# Side-chain replacements in a minibinder against a Fur family regulator

This site on the Fur family transcriptional regulator from Acetomicrobium poses a problem of mixed chemistry. Aromatic and aliphatic side chains lie among hydroxyls, charged groups and exposed loop backbone, and a binder must cover the nonpolar surface without leaving buried polar groups unpaired.

Target sequence: MWNVDEILDKLKTRGYKLTGQRKAIVERLCGRKDHPTAEQLYKELKKDYPTISFATIYSTVQLLEEMGYLQILTIDEKKTHFDPTWAAHAHFFCQKCGRLEDIEMEQEEVDKLKNLSEYRTQSLQVYLYGLCPECNNR

Starting binder sequence: RSRAEEMLAQGDGSLDDAKRVLVQAFADVHGEGSPSAALLRDPFSHLDTPEELRRYVDEYLAIARADPGNPAALEVGEAMRALFTEWERRR

In silico complex, binder last:
Amino acid sequence: MWNVDEILDKLKTRGYKLTGQRKAIVERLCGRKDHPTAEQLYKELKKDYPTISFATIYSTVQLLEEMGYLQILTIDEKKTHFDPTWAAHAHFFCQKCGRLEDIEMEQEEVDKLKNLSEYRTQSLQVYLYGLCPECNNR
Amino acid sequence: RSRAEEMLAQGDGSLDDAKRVLVQAFADVHGEGSPSAALLRDPFSHLDTPEELRRYVDEYLAIARADPGNPAALEVGEAMRALFTEWERRR
Repeated sequence: MWNVDEILDKLKTRGYKLTGQRKAIVERLCGRKDHPTAEQLYKELKKDYPTISFATIYSTVQLLEEMGYLQILTIDEKKTHFDPTWAAHAHFFCQKCGRLEDIEMEQEEVDKLKNLSEYRTQSLQVYLYGLCPECNNR
Repeated sequence: RSRAEEMLAQGDGSLDDAKRVLVQAFADVHGEGSPSAALLRDPFSHLDTPEELRRYVDEYLAIARADPGNPAALEVGEAMRALFTEWERRR
């Protein structure tokens, strides 16, 4: 879904300085479906970039979100998770074990939800909470 | 006077209060409901000392100053630095 080179070119065109650490963060997020947190990214990147900081990670993620390349998920009350997708879809969070899954939505469903209000909707997130099959079996 | 400045003036001087004030500085610039404001609450939960929080604020501002294409980040960074400096003075 992401074209890393295209994203890096857009960052450069907007006047953002492309450091090796920023490039590494963009590359590490590309194609992720496991909804990583900043701590997970930090641990992964520290191996190759010993001087990486949380400030660099958060500023890069914020930039990607503002450009529309990434969604910041607040479904987990304890931590934000990062979803590098461009298509709208729902997310499920198991309240017992914290399992976080993508749930596909048809475009017709997305449009219907966006049209529930008279206001111009800029973004849509659909959060579903419950128990996953394993936790629902006790 | 900003919402964050009001919160600082009414705060109790604790580290948790400093964190709430700094998160509000982001919300003042980006909006209360923005996903970016939610993002910044996370790093503060991992910062257990005033020195760690100061380092984060200083690093954020340095990054923002190096990125002329992101004036909102600069506005936030400058606000956070000023608020944190005042919090340090009051404690």

Each round made one replacement in the template, meaning the best design up to that point. All structures and outcomes were computed, by modelling each complex and assessing its interface, and none was measured.

## Round 1: N70V

Binder loop residue N70 rested against target Y16. The predicted effect of valine here was negative. It touched target L63 instead of Y16, suggesting that a short, branched side chain was poorly shaped to reach the tyrosine.

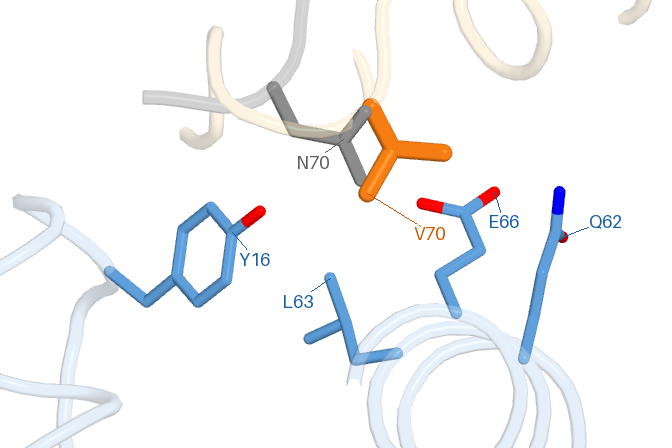
N70V near target Y16, Q62, L63 and E66, with the old side chain gray, the new one orange and target residues blue. The close-ups each come from a single predicted structure, whose polar contacts are dashed; a bond that most other predictions lack is treated as absent in the text.

## Round 2: L39E

L39, in binder helix 3, sat among target Y58, V61, Q62, I72 and F82. Glutamate was computed to be strongly unfavorable, and the binder could not be placed reliably. The likely cause was the cost of burying a charge in a mostly hydrophobic pocket.

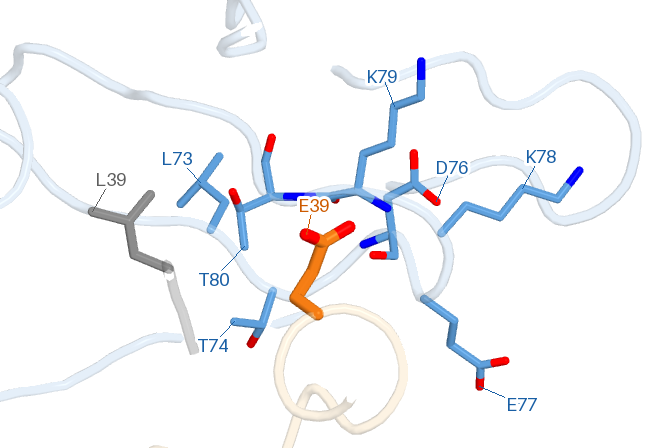
The L39E variant laid onto the earlier design's pose, with target L73, T74, D76 and T80 among the residues drawn.

## Round 3: P43V

Valine replaced P43, a helix 3 residue that contacted target Y58. The predicted effect was large and positive, and this variant became the template.

V43 lay against target F54, while target Y58 gained a hydrogen bond from the binder's S36 backbone and packing from its L40. Binder L39 traded target Q62 for T80. Proline lacks the amide hydrogen that helices use for bonding, so its removal may have let helix 3 settle better against the site.

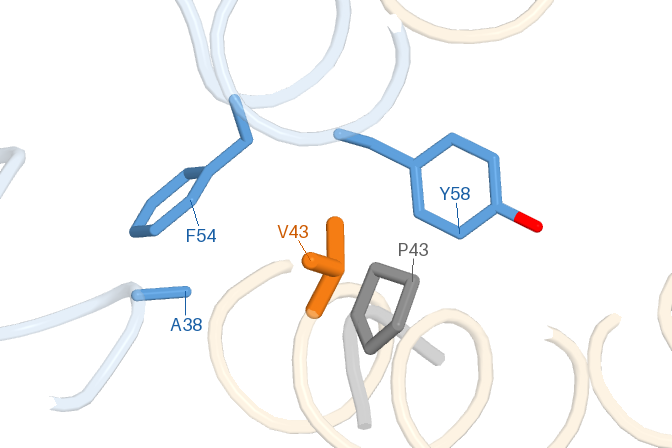
P43V with target A38, F54 and Y58.

## Round 4: L47P

Binder loop residue L47 only grazed target F54. Replacing it with proline was computed to be unfavorable. P47 made no consistent contact, the binder's S36 hydrogen bond disappeared, and its L39 and Y56 lost target I72 and A55, respectively. Proline's restricted backbone may have disturbed the helices on either side.

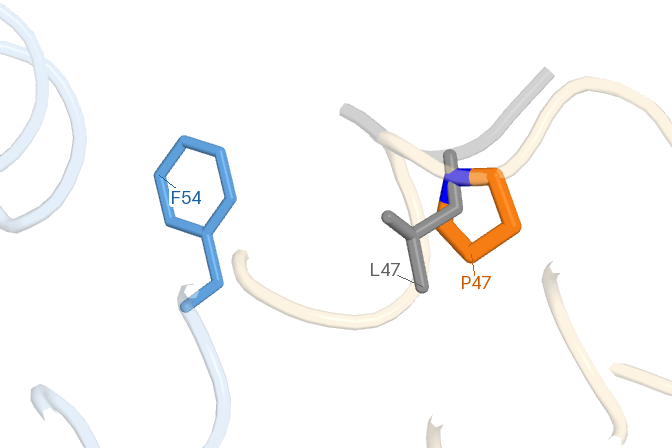
L47P beside target F54.

## Round 5: D67F

From a binder loop, D67 touched target Y16, hydrogen-bonded to the K17 backbone and formed a salt bridge with R22. Phenylalanine had a large negative predicted effect. The ring found no steady partner, and the binder shifted, rearranging its helix 3 contacts. The carboxylate probably anchored this end of the interface through polar bonds that a ring could not supply.

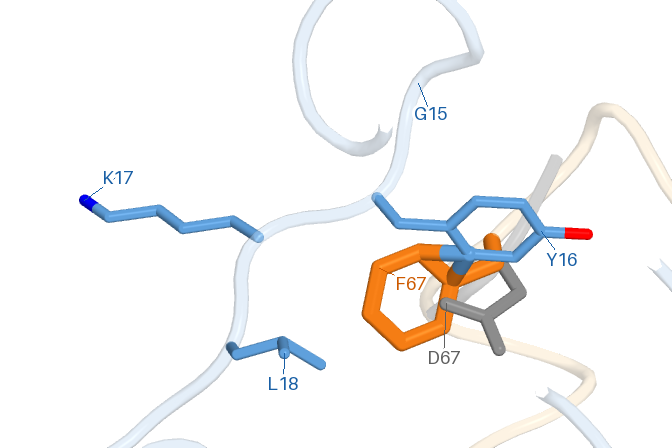
D67F, with the old binder laid onto the new pose, near target G15, Y16, K17 and L18.

## Round 6: A38L

In binder helix 3, A38 made only faint contact with target T74 and T80. Enlarging it to leucine was computed to be unfavorable. L38 did pack against T74, so the contacts did not explain the result.

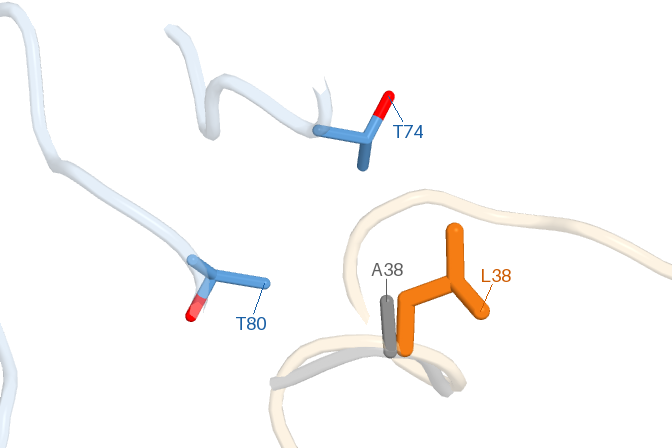
A38L with target T74 and T80.

## Round 7: D42L

Leucine replaced helix 3 residue D42, which touched target K79 and hydrogen-bonded to both the backbone and side chain of T80. The predicted effect was strongly negative. No dependable binding arrangement emerged, plausibly because leucine, though similar in shape to aspartate, could make neither hydrogen bond.

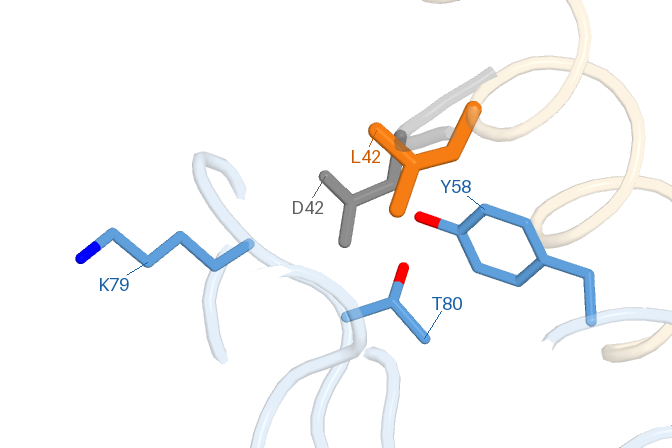
D42L with target Y58, K79 and T80.

## Round 8: L39V

In the template, L39 was surrounded by target Y58, V61, I72, T80 and F82. Shortening it to valine was computed to be highly unfavorable. V39 reached only I72, the binder moved, and its S36 and L40 lost target Y58. Hydrophobicity alone was apparently insufficient without leucine's reach.

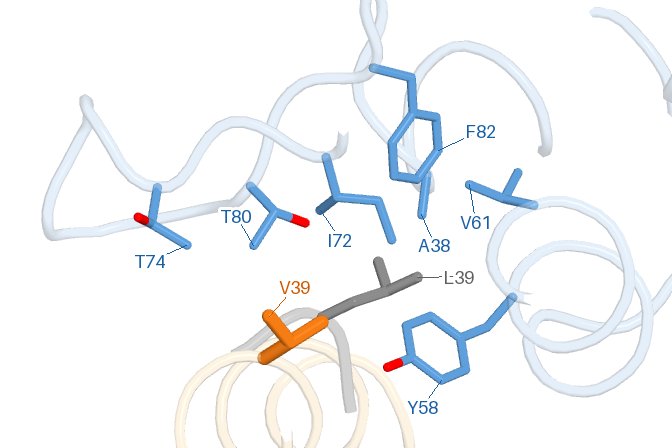
L39V among target Y58, V61, I72, T80 and F82.

## Round 9: L39Y

The same binder leucine, seated in the pocket that included target V61 and F82, was replaced by tyrosine. The predicted effect was large and negative. Y39 hydrogen-bonded to the target's Y58 backbone and touched Y58, I72 and T80, but missed V61 and F82. The binder shifted and formed new hydrogen bonds elsewhere. The ring was probably too bulky and rigid to sit where leucine had.

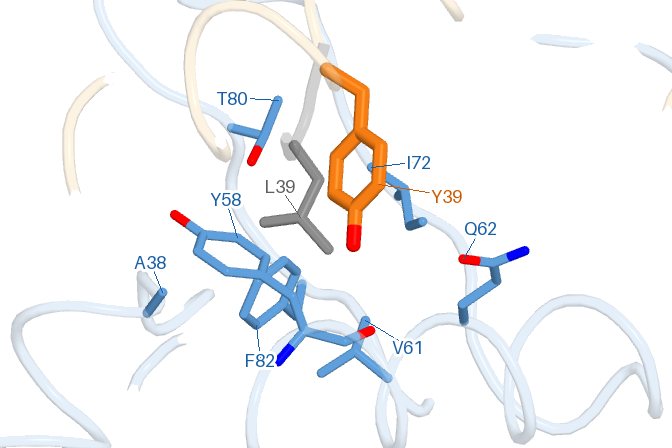
L39Y among target Y58, V61, Q62, I72, T80 and F82.

## Round 10: Y56F

Y56, in binder helix 4, lay against target F54 and A55. Removing its hydroxyl to give phenylalanine was computed to be favorable, and the replacement joined P43V in the template. F56 kept both contacts and added target Y58. A ring without a hydroxyl to desolvate may have fitted this aromatic patch more readily.

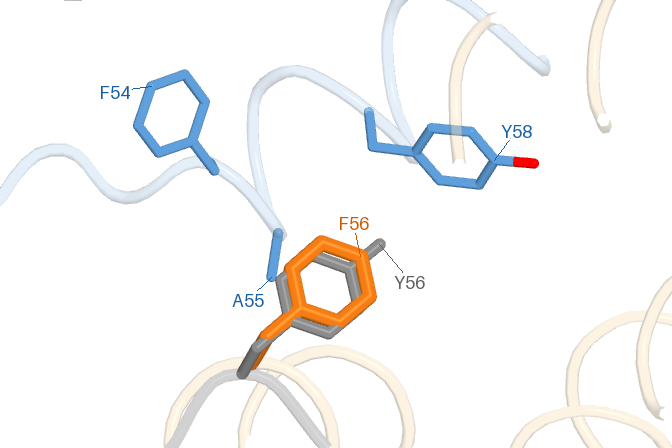
Y56F with target F54, A55 and Y58.

## Round 11: I63L

Binder I63, also in helix 4, touched target A55, T56 and S59. The predicted effect of leucine was roughly neutral, and the template kept isoleucine. Leucine retained only A55, suggesting that the other contacts contributed little.

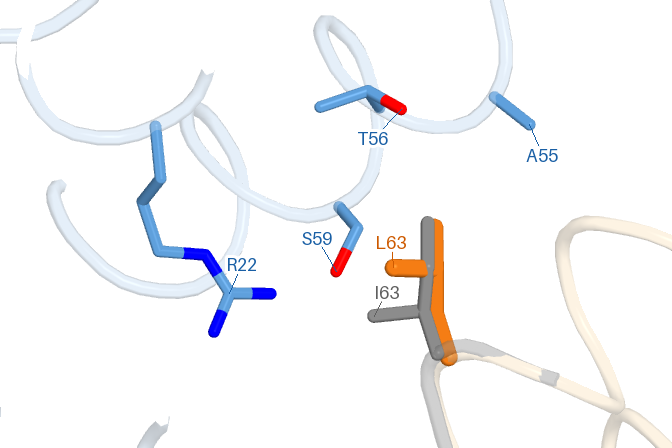
I63L with target R22, A55, T56 and S59.

## Round 12: F56W

Tryptophan replaced binder F56, which contacted target F54, A55 and Y58. This was computed to make little difference, so phenylalanine stayed. W56 kept the same partners, and binder P68 picked up target G15. The patch seemed to accommodate a larger ring without rewarding it.

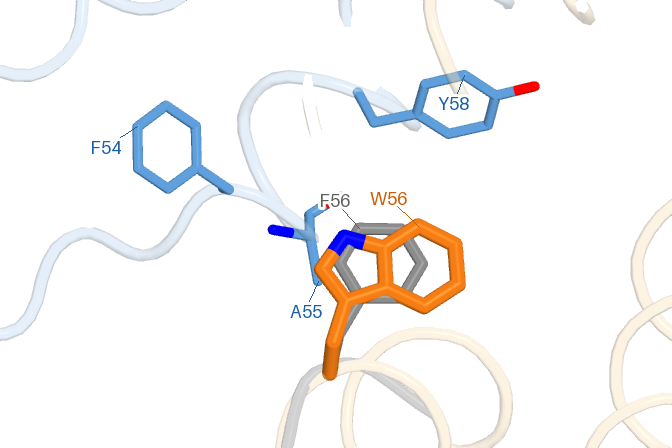
F56W with target F54, A55 and Y58.

## Round 13: N70M

Binder N70, still against target Y16, was changed to methionine. The predicted effect was about neutral, leaving the template unchanged. M70 kept the Y16 contact, while binder Y60 gained a hydrogen bond to target Q62 and binder I63 lost target T56. Taken with the valine result, this suggested that reaching Y16 mattered more than polarity.

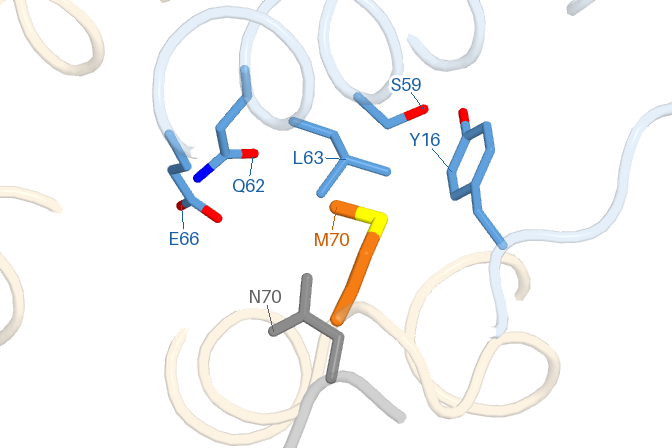
N70M with target Y16, S59, Q62, L63 and E66.

## Round 14: E59D

E59 in binder helix 4 hydrogen-bonded to target S53. Shortening it to aspartate was computed to be essentially neutral and was not carried forward. D59 merely brushed target S53 and A55. The lost bond was probably worth little, as is common where water competes for polar groups.

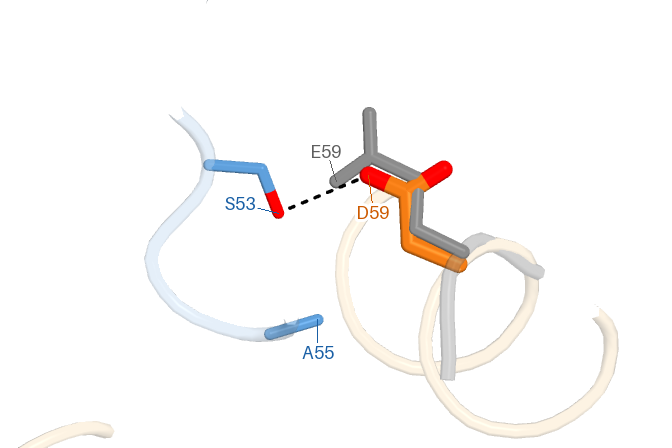
E59D with target S53 and A55.

## Round 15: V43R

Arginine took the place of binder V43, which rested on target F54. The predicted effect was negative. R43 kept F54 and formed a salt bridge with target E39, but binder D42 now lay close to that same acidic residue. This repulsion, along with the cost of ordering a long side chain, may have outweighed the new pairing.

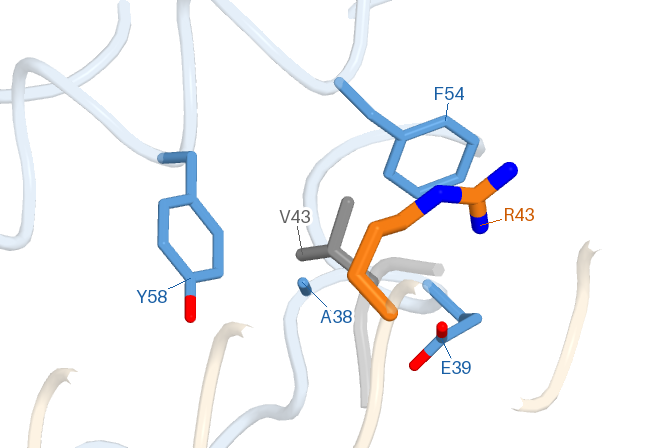
V43R with target A38, E39, F54 and Y58.

## Round 16: H46E

H46 in binder helix 3 touched target E39 and F54. Glutamate had no appreciable predicted effect, and histidine remained in the template. E46 kept both contacts despite bringing a like charge near E39, perhaps because solvent screened the repulsion.

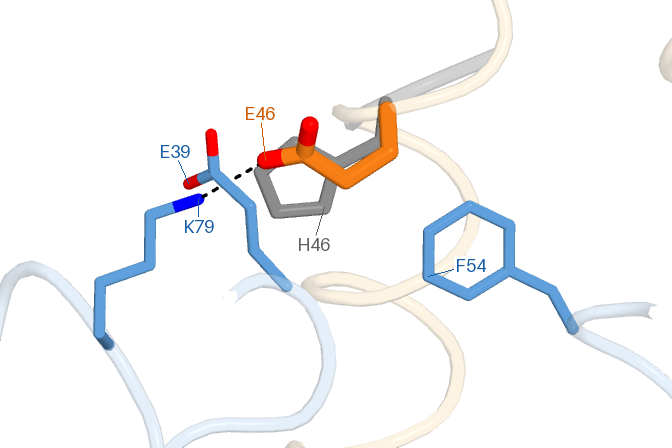
H46E with target E39, F54 and K79.

## The resulting design: P43V and Y56F

The best design was the round 10 template, carrying P43V and Y56F. It was computed to be far more favorable than the start, and its interface was predicted with confidence.

Final binder sequence: RSRAEEMLAQGDGSLDDAKRVLVQAFADVHGEGSPSAALLRDVFSHLDTPEELRRFVDEYLAIARADPGNPAALEVGEAMRALFTEWERRR

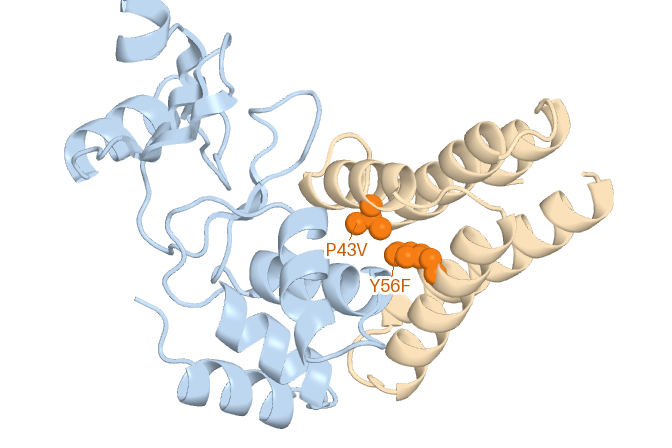
The whole final complex, with the target pale blue, the binder pale orange and the replaced side chains V43 and F56 as orange spheres.

## What this target wants from a binder

The predictions favored a closely fitted hydrophobic center held by polar anchors. At the center, binder position 39 needed leucine to span target Y58, V61, I72, T80 and F82; glutamate, valine and tyrosine were all far less favorable. The anchors were binder D42, paired with target T80, and binder D67, paired with target R22 and the K17 backbone. Neither tolerated the hydrophobic replacement tried.

Near target F54 and Y58, the models preferred valine to proline or arginine at binder position 43, and phenylalanine or tryptophan to tyrosine at 56. Binder position 70 accepted asparagine or methionine, both of which reached target Y16. Binder positions 46, 59 and 63 each tolerated the one alternative tested.

The predictions argued against proline at binder positions 43 and 47, leucine at 38 and valine at 70. They also cautioned against judging a replacement by an added contact, since new packing, new hydrogen bonds and a new salt bridge each appeared in variants computed to be unfavorable.